Target, a winged helix DNA-binding domain-containing protein from Actinomycetes: MTDDLDPIIHPANRLRICALLAAGTTLELAVVKEHSGLSASALSKQVAALVDAGYVDQQRSRTDSRRMWLSLTREGKTAYRRHVAALRAILAEAEARPSETGR

Starting nanobody, numbered sequentially along its chain: QGQLVESGGGLVQPGGSLRLSCADAGDTSGYYVMAWYRQAPGKERELVARITKSGWTEYADFVKGRFTISRDNAKSTLYLQMNSLKPEDTAMYYCARKDFKFNGDTRTYWGQGTRVTVSA

Computed backbone of the complex, before any changes:
């Protein structure tokens, strides 16, 4: 059901960012930018939305304040997994529908 | 458009308490987060606390357990209980709500603020 989809994560750019972070890793912002294909300004906007939602934590390097690190929060991990499960359920429902074959 | 109306600010002695309220007339069917921010004269606006629709909370480090954010869904009201107030807590306090749409758009709504003064 679309009620289980999360509008914070559903937009493709935010979904990509969450997927990159979902490995339980902390990634430098530069690495996320490289793999997302976003401009610096577009990435900053998408990350800000995820931070404001409580899904992403960002921390500045203690030794180099220009370097920023990103990770999913506990709430962000839970929301991402729920969203992915909702997407999988939609796909599974569609694959189950060929009732005329009696699978 | 949503409207947010803060109240509960005032003058209080150090060590005192205040409870801020934010009436939220906006639609509750969507995805949103709510937060309290503060801004002292000459400083940038900073997050105090946020609460998600699911009830998850986050606090700025300077809060150190002194403040509690909560939401009463039946009254559509956001609260900030502020205890053990210090002079450095003197600021204009703003309620904020950020709405998220499935197309990726976000919209942030701000109240006009309520002033908190903690006398030295």
């Amino acid at each position: 059901m679309t009620d289980d989809l999360d509008p914070i994560i559903h937009p493709a750019n935010r979904l990509r960012i969450c997927a990159l972070l979902a490995a339980g890793t902390t990634l430098e912002l530069a690495v996320v930018k490289e793999h997302s294909g976003l401009s610096a300004s577009a990435l900053s906007k998408q990350v800000a939305a995820l931070v404001d939602a409580g899904y992403v934590d960002q921390q500045r390097s203690r030794t180099d304040s220009r370097r920023m690190w990103l990770s999913l929060t506990r709430e962000g991990k839970t929301a991402y997994r729920r969203h992915v499960a909702a997407l999988r359920a939609i796909l599974a429902e569609a694959e189950a529908r060929p009732s005329e074959t009696g699978r | 458009q949503g409207q947010l109306v803060e109240s509960g600010g005032g003058l209080v002695q150090p060590g005192g308490s205040l409870r801020l309220s934010c009436a939220d007339a906006g639609d509750t069917s969507g995805y949103y987060v709510m937060a309290w921010y503060r801004q002292a004269p000459g400083k940038e606006r900073e997050l105090v606390a946020r609460i998600t629709k699911s009830g998850w909370t986050e606090y700025a480090d300077f809060v150190k357990g002194r403040f509690t954010i909560s939401r009463d869904n039946a009254k559509s009201t956001l609260y900030l209980q502020m205890n053990s107030l210090k002079p450095e807590d003197t600021a204009m306090y703003y309620c904020a709500r950020k709405d998220f749409k499935f197309n990726g758009d976000t919209r942030t709504y701000w109240g006009q603020g309520t002033r908190v003064t903690v006398s030295a």

All structures, and the effect of each change on binding, are computed rather than measured.

## Mutant 1: F102G

F102, in the binder's CDR3, rests against target loop residues L5, D6, P7 and H10. Applied to the starting design, F102G yields a far looser predicted binder. No reliable bound arrangement emerges, probably because glycine leaves nothing to cover this surface. The starting design remains the parent, the best design so far.

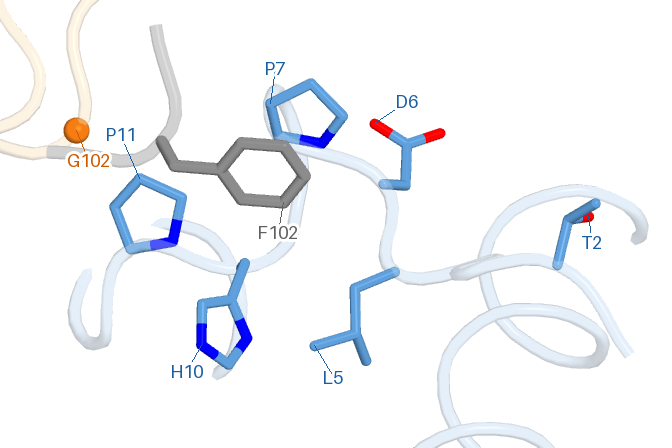
F102G, with the old side chain in gray, the new residue in orange and target residues including L5, D6, P7 and H10 in blue. These views use one predicted model apiece and draw its polar contacts as dashes; the text counts only contacts that most of the models share.

## Mutant 2: Y31M/T106L

Y31 in CDR1 lies against target D6, P7 and I8, while T106 in CDR3 grazes target R14. Introducing Y31M/T106L severely impairs predicted binding. The mutant cannot be placed with confidence. Losing a flat ring against P7 is a plausible cause, but neither change is tested alone.

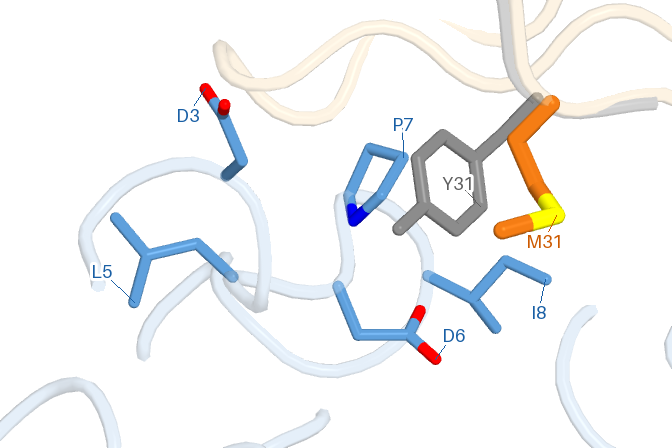
Y31M beside target D6, P7 and I8.

## Mutant 3: E58Q/F100Y

E58 in CDR2 sits near the like-charged target D57, and F100 in CDR3 contacts target I8, A49 and A53. The computed verdict on E58Q/F100Y is stabilizing for binding, and this mutant becomes the parent.

Y100 keeps the ring's contacts and adds hydrogen bonds to the target backbone at A49 and A53. Q58 has no steady partner here, but removing the charge probably relieves repulsion. Either change or both could account for the gain.

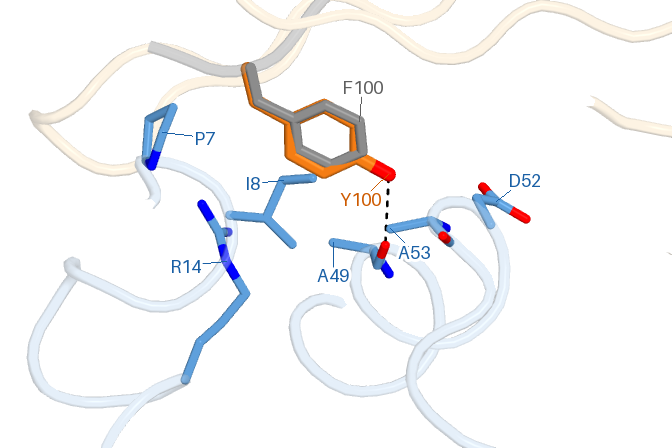
F100Y among target I8, A49, D52 and A53.

## Mutant 4: N103L

N103 in CDR3 only brushes target P11. Next to the parent, the N103L mutant is predicted to bind far worse. It has no dependable docked position, and so slight a contact does not explain the loss. Asparagine may help shape the CDR3 loop.

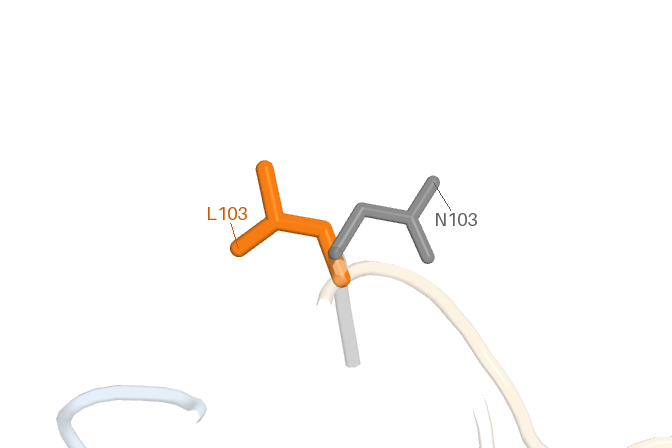
N103L laid onto the parent's pose, with no target residue near enough to draw.

## Mutant 5: W56S

In the parent, W56 of CDR2 leans on target G54 and E75 and hydrogen-bonds to E75. With W56S in place, predicted binding rises, and the change is carried forward.

S56 scarcely reaches E75. Elsewhere, binder Y100 gains contact with target P7, and binder R50 loses its salt bridge to target D52. Removing the bulky indole may let the nanobody settle more favorably, despite the contacts it gives up.

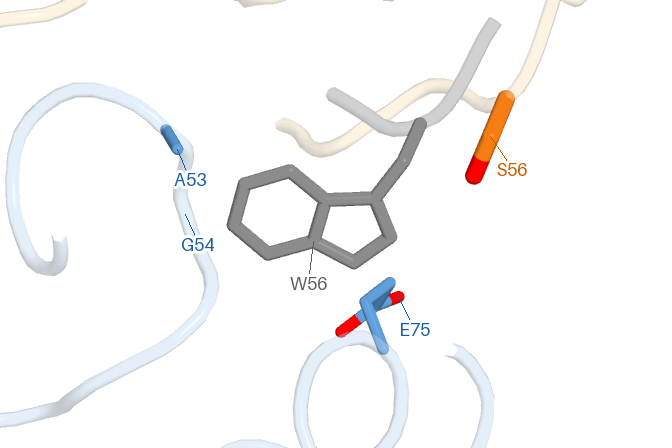
W56S near target A53, G54 and E75.

## Mutant 6: K53N/S56P

In CDR2, K53 has no lasting target contact and S56 only skims target E75. K53N/S56P yields a tighter predicted binder, which becomes the parent.

Neither new residue holds a contact with the target, so direct interactions do not explain the gain. Proline may stiffen CDR2 in a useful shape, though its effect cannot be separated from that of K53N.

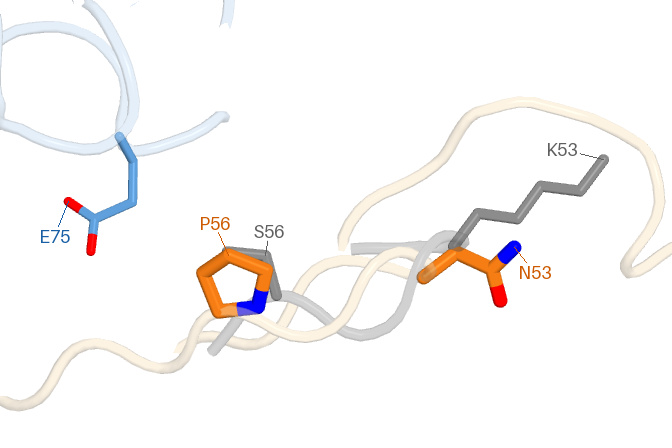
S56P and K53N, shown with target E75.

## Mutant 7: P56N/Y100H

Binder P56 has no steady partner, whereas Y100 touches target P7, I8, A49 and A53 and hydrogen-bonds to the backbone of both alanines. Introducing P56N/Y100H greatly impairs modelled binding. No convincing complex forms in the prediction. The contacts point toward the loss of tyrosine, although freeing the CDR2 backbone could contribute.

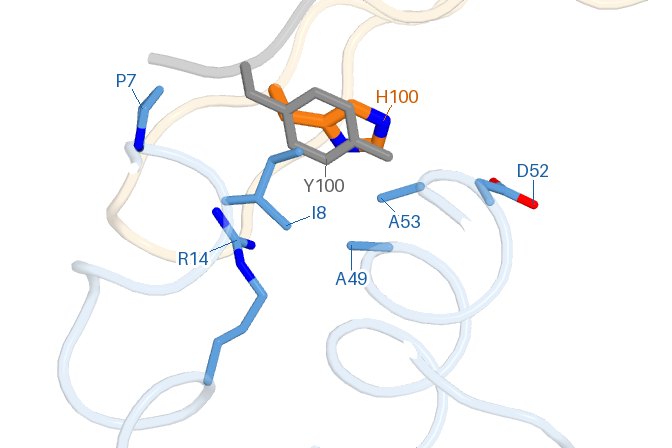
Y100H laid onto the parent's pose, with target P7, I8, A49 and A53.

## Mutant 8: K98Q/G104D

In CDR3, K98 lies along target A49 and forms a salt bridge with D52, while the G104 backbone hydrogen-bonds to target R14. K98Q/G104D is computed to be strongly destabilizing for binding. The mutant's placement is uncertain. Glutamine cannot keep the salt bridge, and aspartate may strain a turn suited to glycine, so either could be responsible.

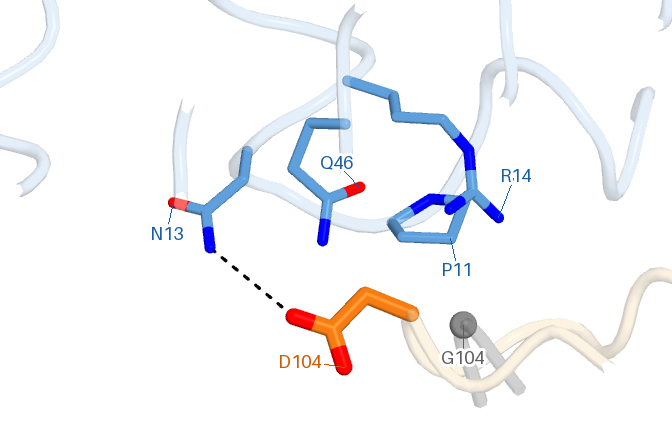
G104D near target P11, N13, R14 and Q46.

## Mutant 9: V33R/F102I

V33 in CDR1 touches target A53, and binder F102 covers target L5, D6, P7 and H10. Compared with the parent, V33R/F102I is expected to bind far worse. No trustworthy pose is found. Arginine may crowd a small nonpolar contact, and branched isoleucine may be a poor substitute for a broad ring.

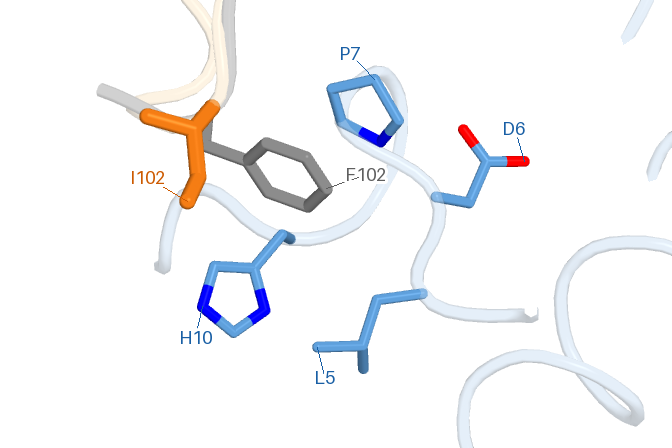
F102I laid onto the parent's pose, with target L5, D6, P7 and H10.

## Mutant 10: Y100T

Binder Y100 spans the target's loop at P7 and I8 and its helix at A49 and A53. With Y100T in place, predicted binding falls sharply. The nanobody has no well-defined position, probably because threonine is too short to fill this space or bring its hydroxyl to the helix backbone.

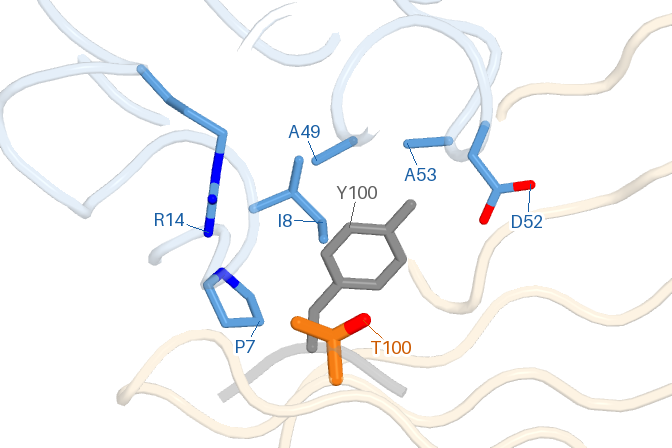
Y100T among target P7, I8, A49 and A53.

## Mutant 11: T57S/Q58R

Binder T57 lightly touches target E75. In the current parent, Q58 sits against target G54 and E75, hydrogen-bonding to E75 and to the G54 backbone. T57S/Q58R yields a looser predicted binder and is not kept.

R58 forms a salt bridge with E75 but gives up G54, and S57 has no steady contact. Binder R50 also loses its hydrogen bonds to the target backbone at V51 and D52. The new charge pair apparently fails to make up for this disrupted network.

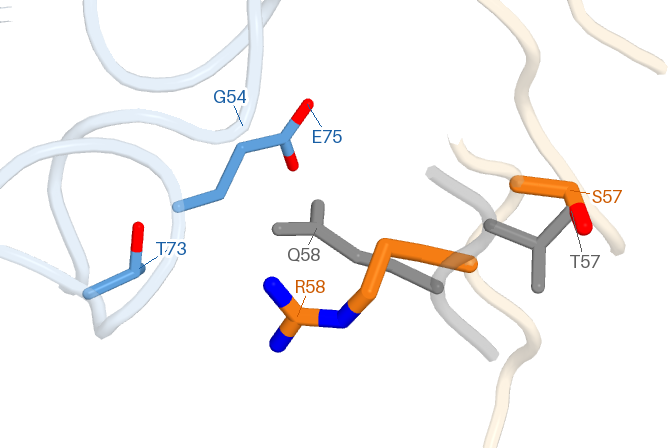
Q58R and T57S beside target G54, T73 and E75.

## Mutant 12: Y31F/G104E

Binder Y31 rests on target P7 and I8, and G104 bonds through its backbone to target R14. When introduced, Y31F/G104E badly impairs predicted binding. No new contacts can be assigned with confidence. Phenylalanine preserves the ring, which casts suspicion on G104E, but the tyrosine hydroxyl may matter too.

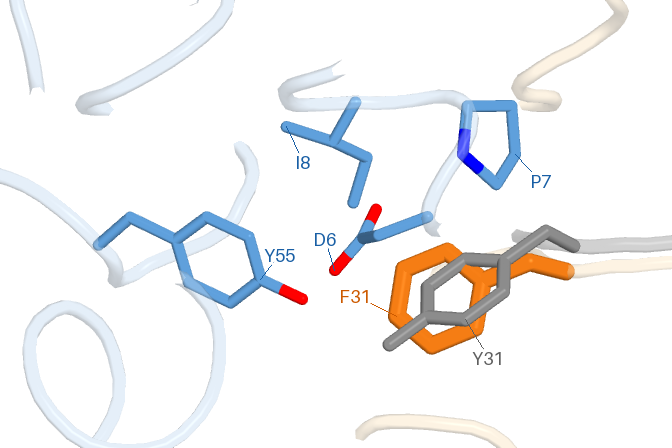
Y31F laid onto the parent's pose, with target D6, P7, I8 and Y55.

## Mutant 13: R50L/Y100I

R50 in CDR2 runs along target D52, A53 and G54 and hydrogen-bonds to the backbone of V51 and D52. Binder Y100 engages the same helix and the target loop at P7 and I8. The predicted verdict on R50L/Y100I is heavily destabilizing for binding. The bound arrangement is unresolved, plausibly because neither aliphatic side chain can donate hydrogen bonds to the helix.

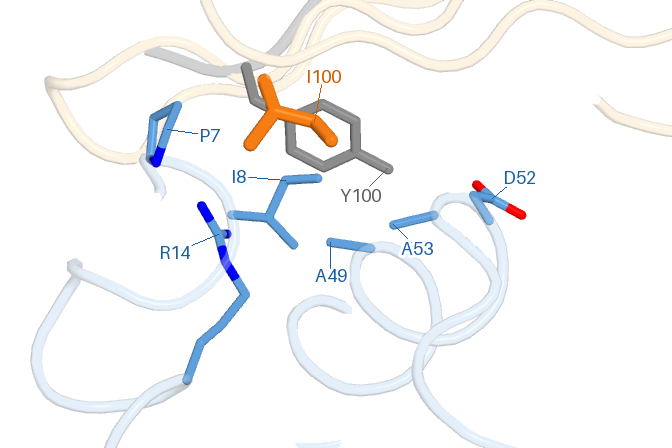
Y100I laid onto the parent's pose, with target P7, I8, A49 and A53.

## Mutant 14: F102Q

The ring of binder F102 contacts target L5, D6, P7 and H10. Next to the parent, F102Q binds far worse in the prediction.

The nanobody shifts, and Q102 instead touches target P11 and makes a backbone hydrogen bond to Q46. Binder V33 moves from target A53 to I8, which binder Y31 no longer touches. Binder R50 trades a backbone bond at target V51 for one at A53, and binder S54 meets target D4. Together with F102G, this suggests that the ring holds the interface in register.

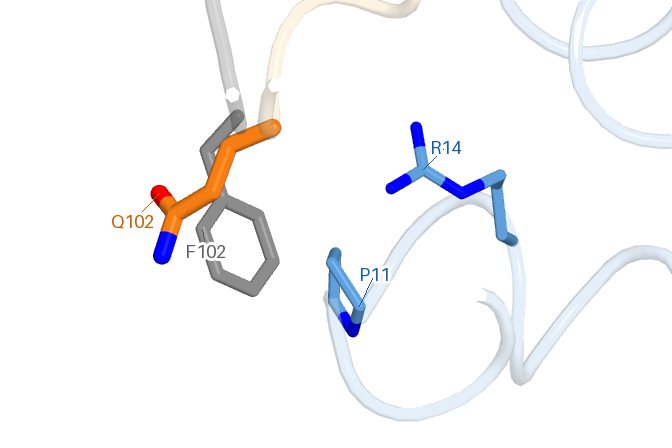
F102Q with target P11 and R14, the parent laid onto the mutant's pose.

## Mutant 15: Y100H

This change again replaces the binder tyrosine that contacts target P7, I8, A49 and A53, now with binder P56 retained. With Y100H alone, predicted binding falls steeply. No secure pose emerges, so this change would suffice to explain mutant 7. Histidine is aromatic and polar, but probably too short to reproduce tyrosine's packing and hydrogen bonds.

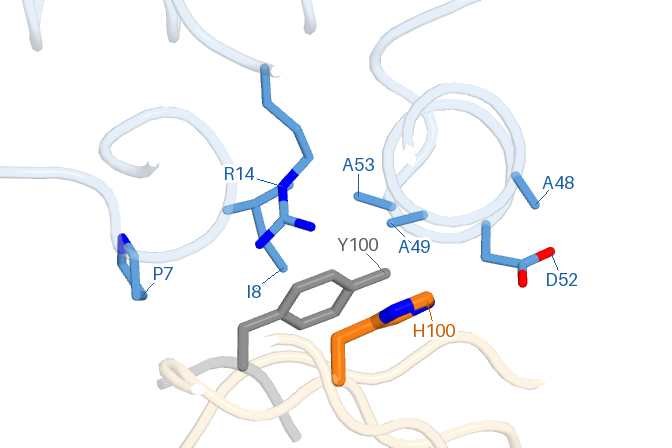
Y100H among target P7, I8, A49, D52 and A53.

## Mutant 16: Y31L/G104A

Binder Y31 covers target P7 and I8, and the G104 backbone pairs with target R14. Applied to the parent, Y31L/G104A yields a much looser predicted binder. Its position on the target is unclear. Even a methyl group may disturb the loop at 104, or leucine may fit less well than a ring at 31.

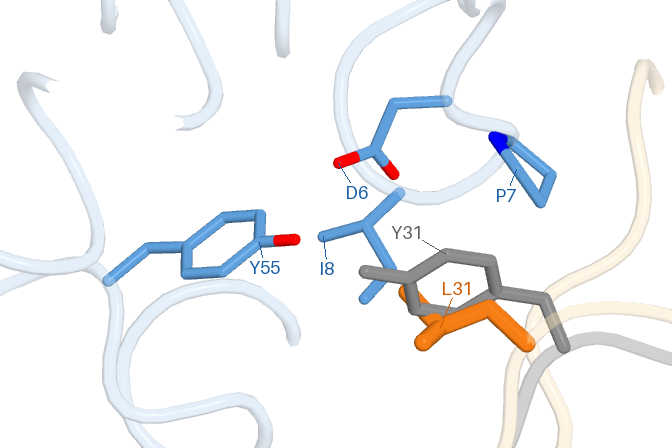
Y31L laid onto the parent's pose, with target D6, P7, I8 and Y55.

## Design and target preferences

The best design is mutant 6, carrying K53N/W56P/E58Q/F100Y relative to the start. It is predicted to bind far better than the starting nanobody, with moderate confidence in the modelled interface.

Its sequence: QGQLVESGGGLVQPGGSLRLSCADAGDTSGYYVMAWYRQAPGKERELVARITNSGPTQYADFVKGRFTISRDNAKSTLYLQMNSLKPEDTAMYYCARKDYKFNGDTRTYWGQGTRVTVSA

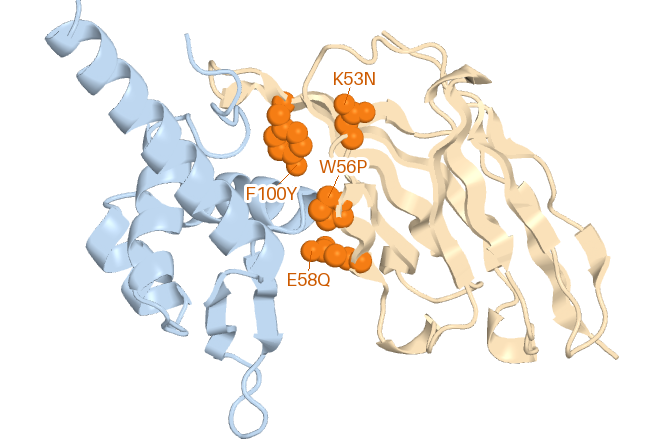
The final complex, with the target in pale blue, the binder in pale orange and side chains that differ from the start as orange spheres.

The predictions favor aromatic side chains over the target's N-terminal loop and hydrogen bond donors along its backbone from A49 to G54. The clearest preferences in the binder are phenylalanine at 102, covering the loop, and tyrosine at 100, linking loop to helix. N103 is also favored over leucine despite its minimal contact.

Around these, binder R50 and Q58 bond to the target backbone, K98 supplies a positive charge for target D52, Y31 and the small V33 add packing, and G104 offers its backbone to target R14. The evidence here is less direct, because these positions change only in pairs.

At binder position 56, the predictions prefer serine to tryptophan, and proline with N53 does better still. They disfavor smaller or nonaromatic residues at 100 and 102, combinations that put a side chain at 104, and trading the CDR2 hydrogen bond network for a salt bridge to target E75.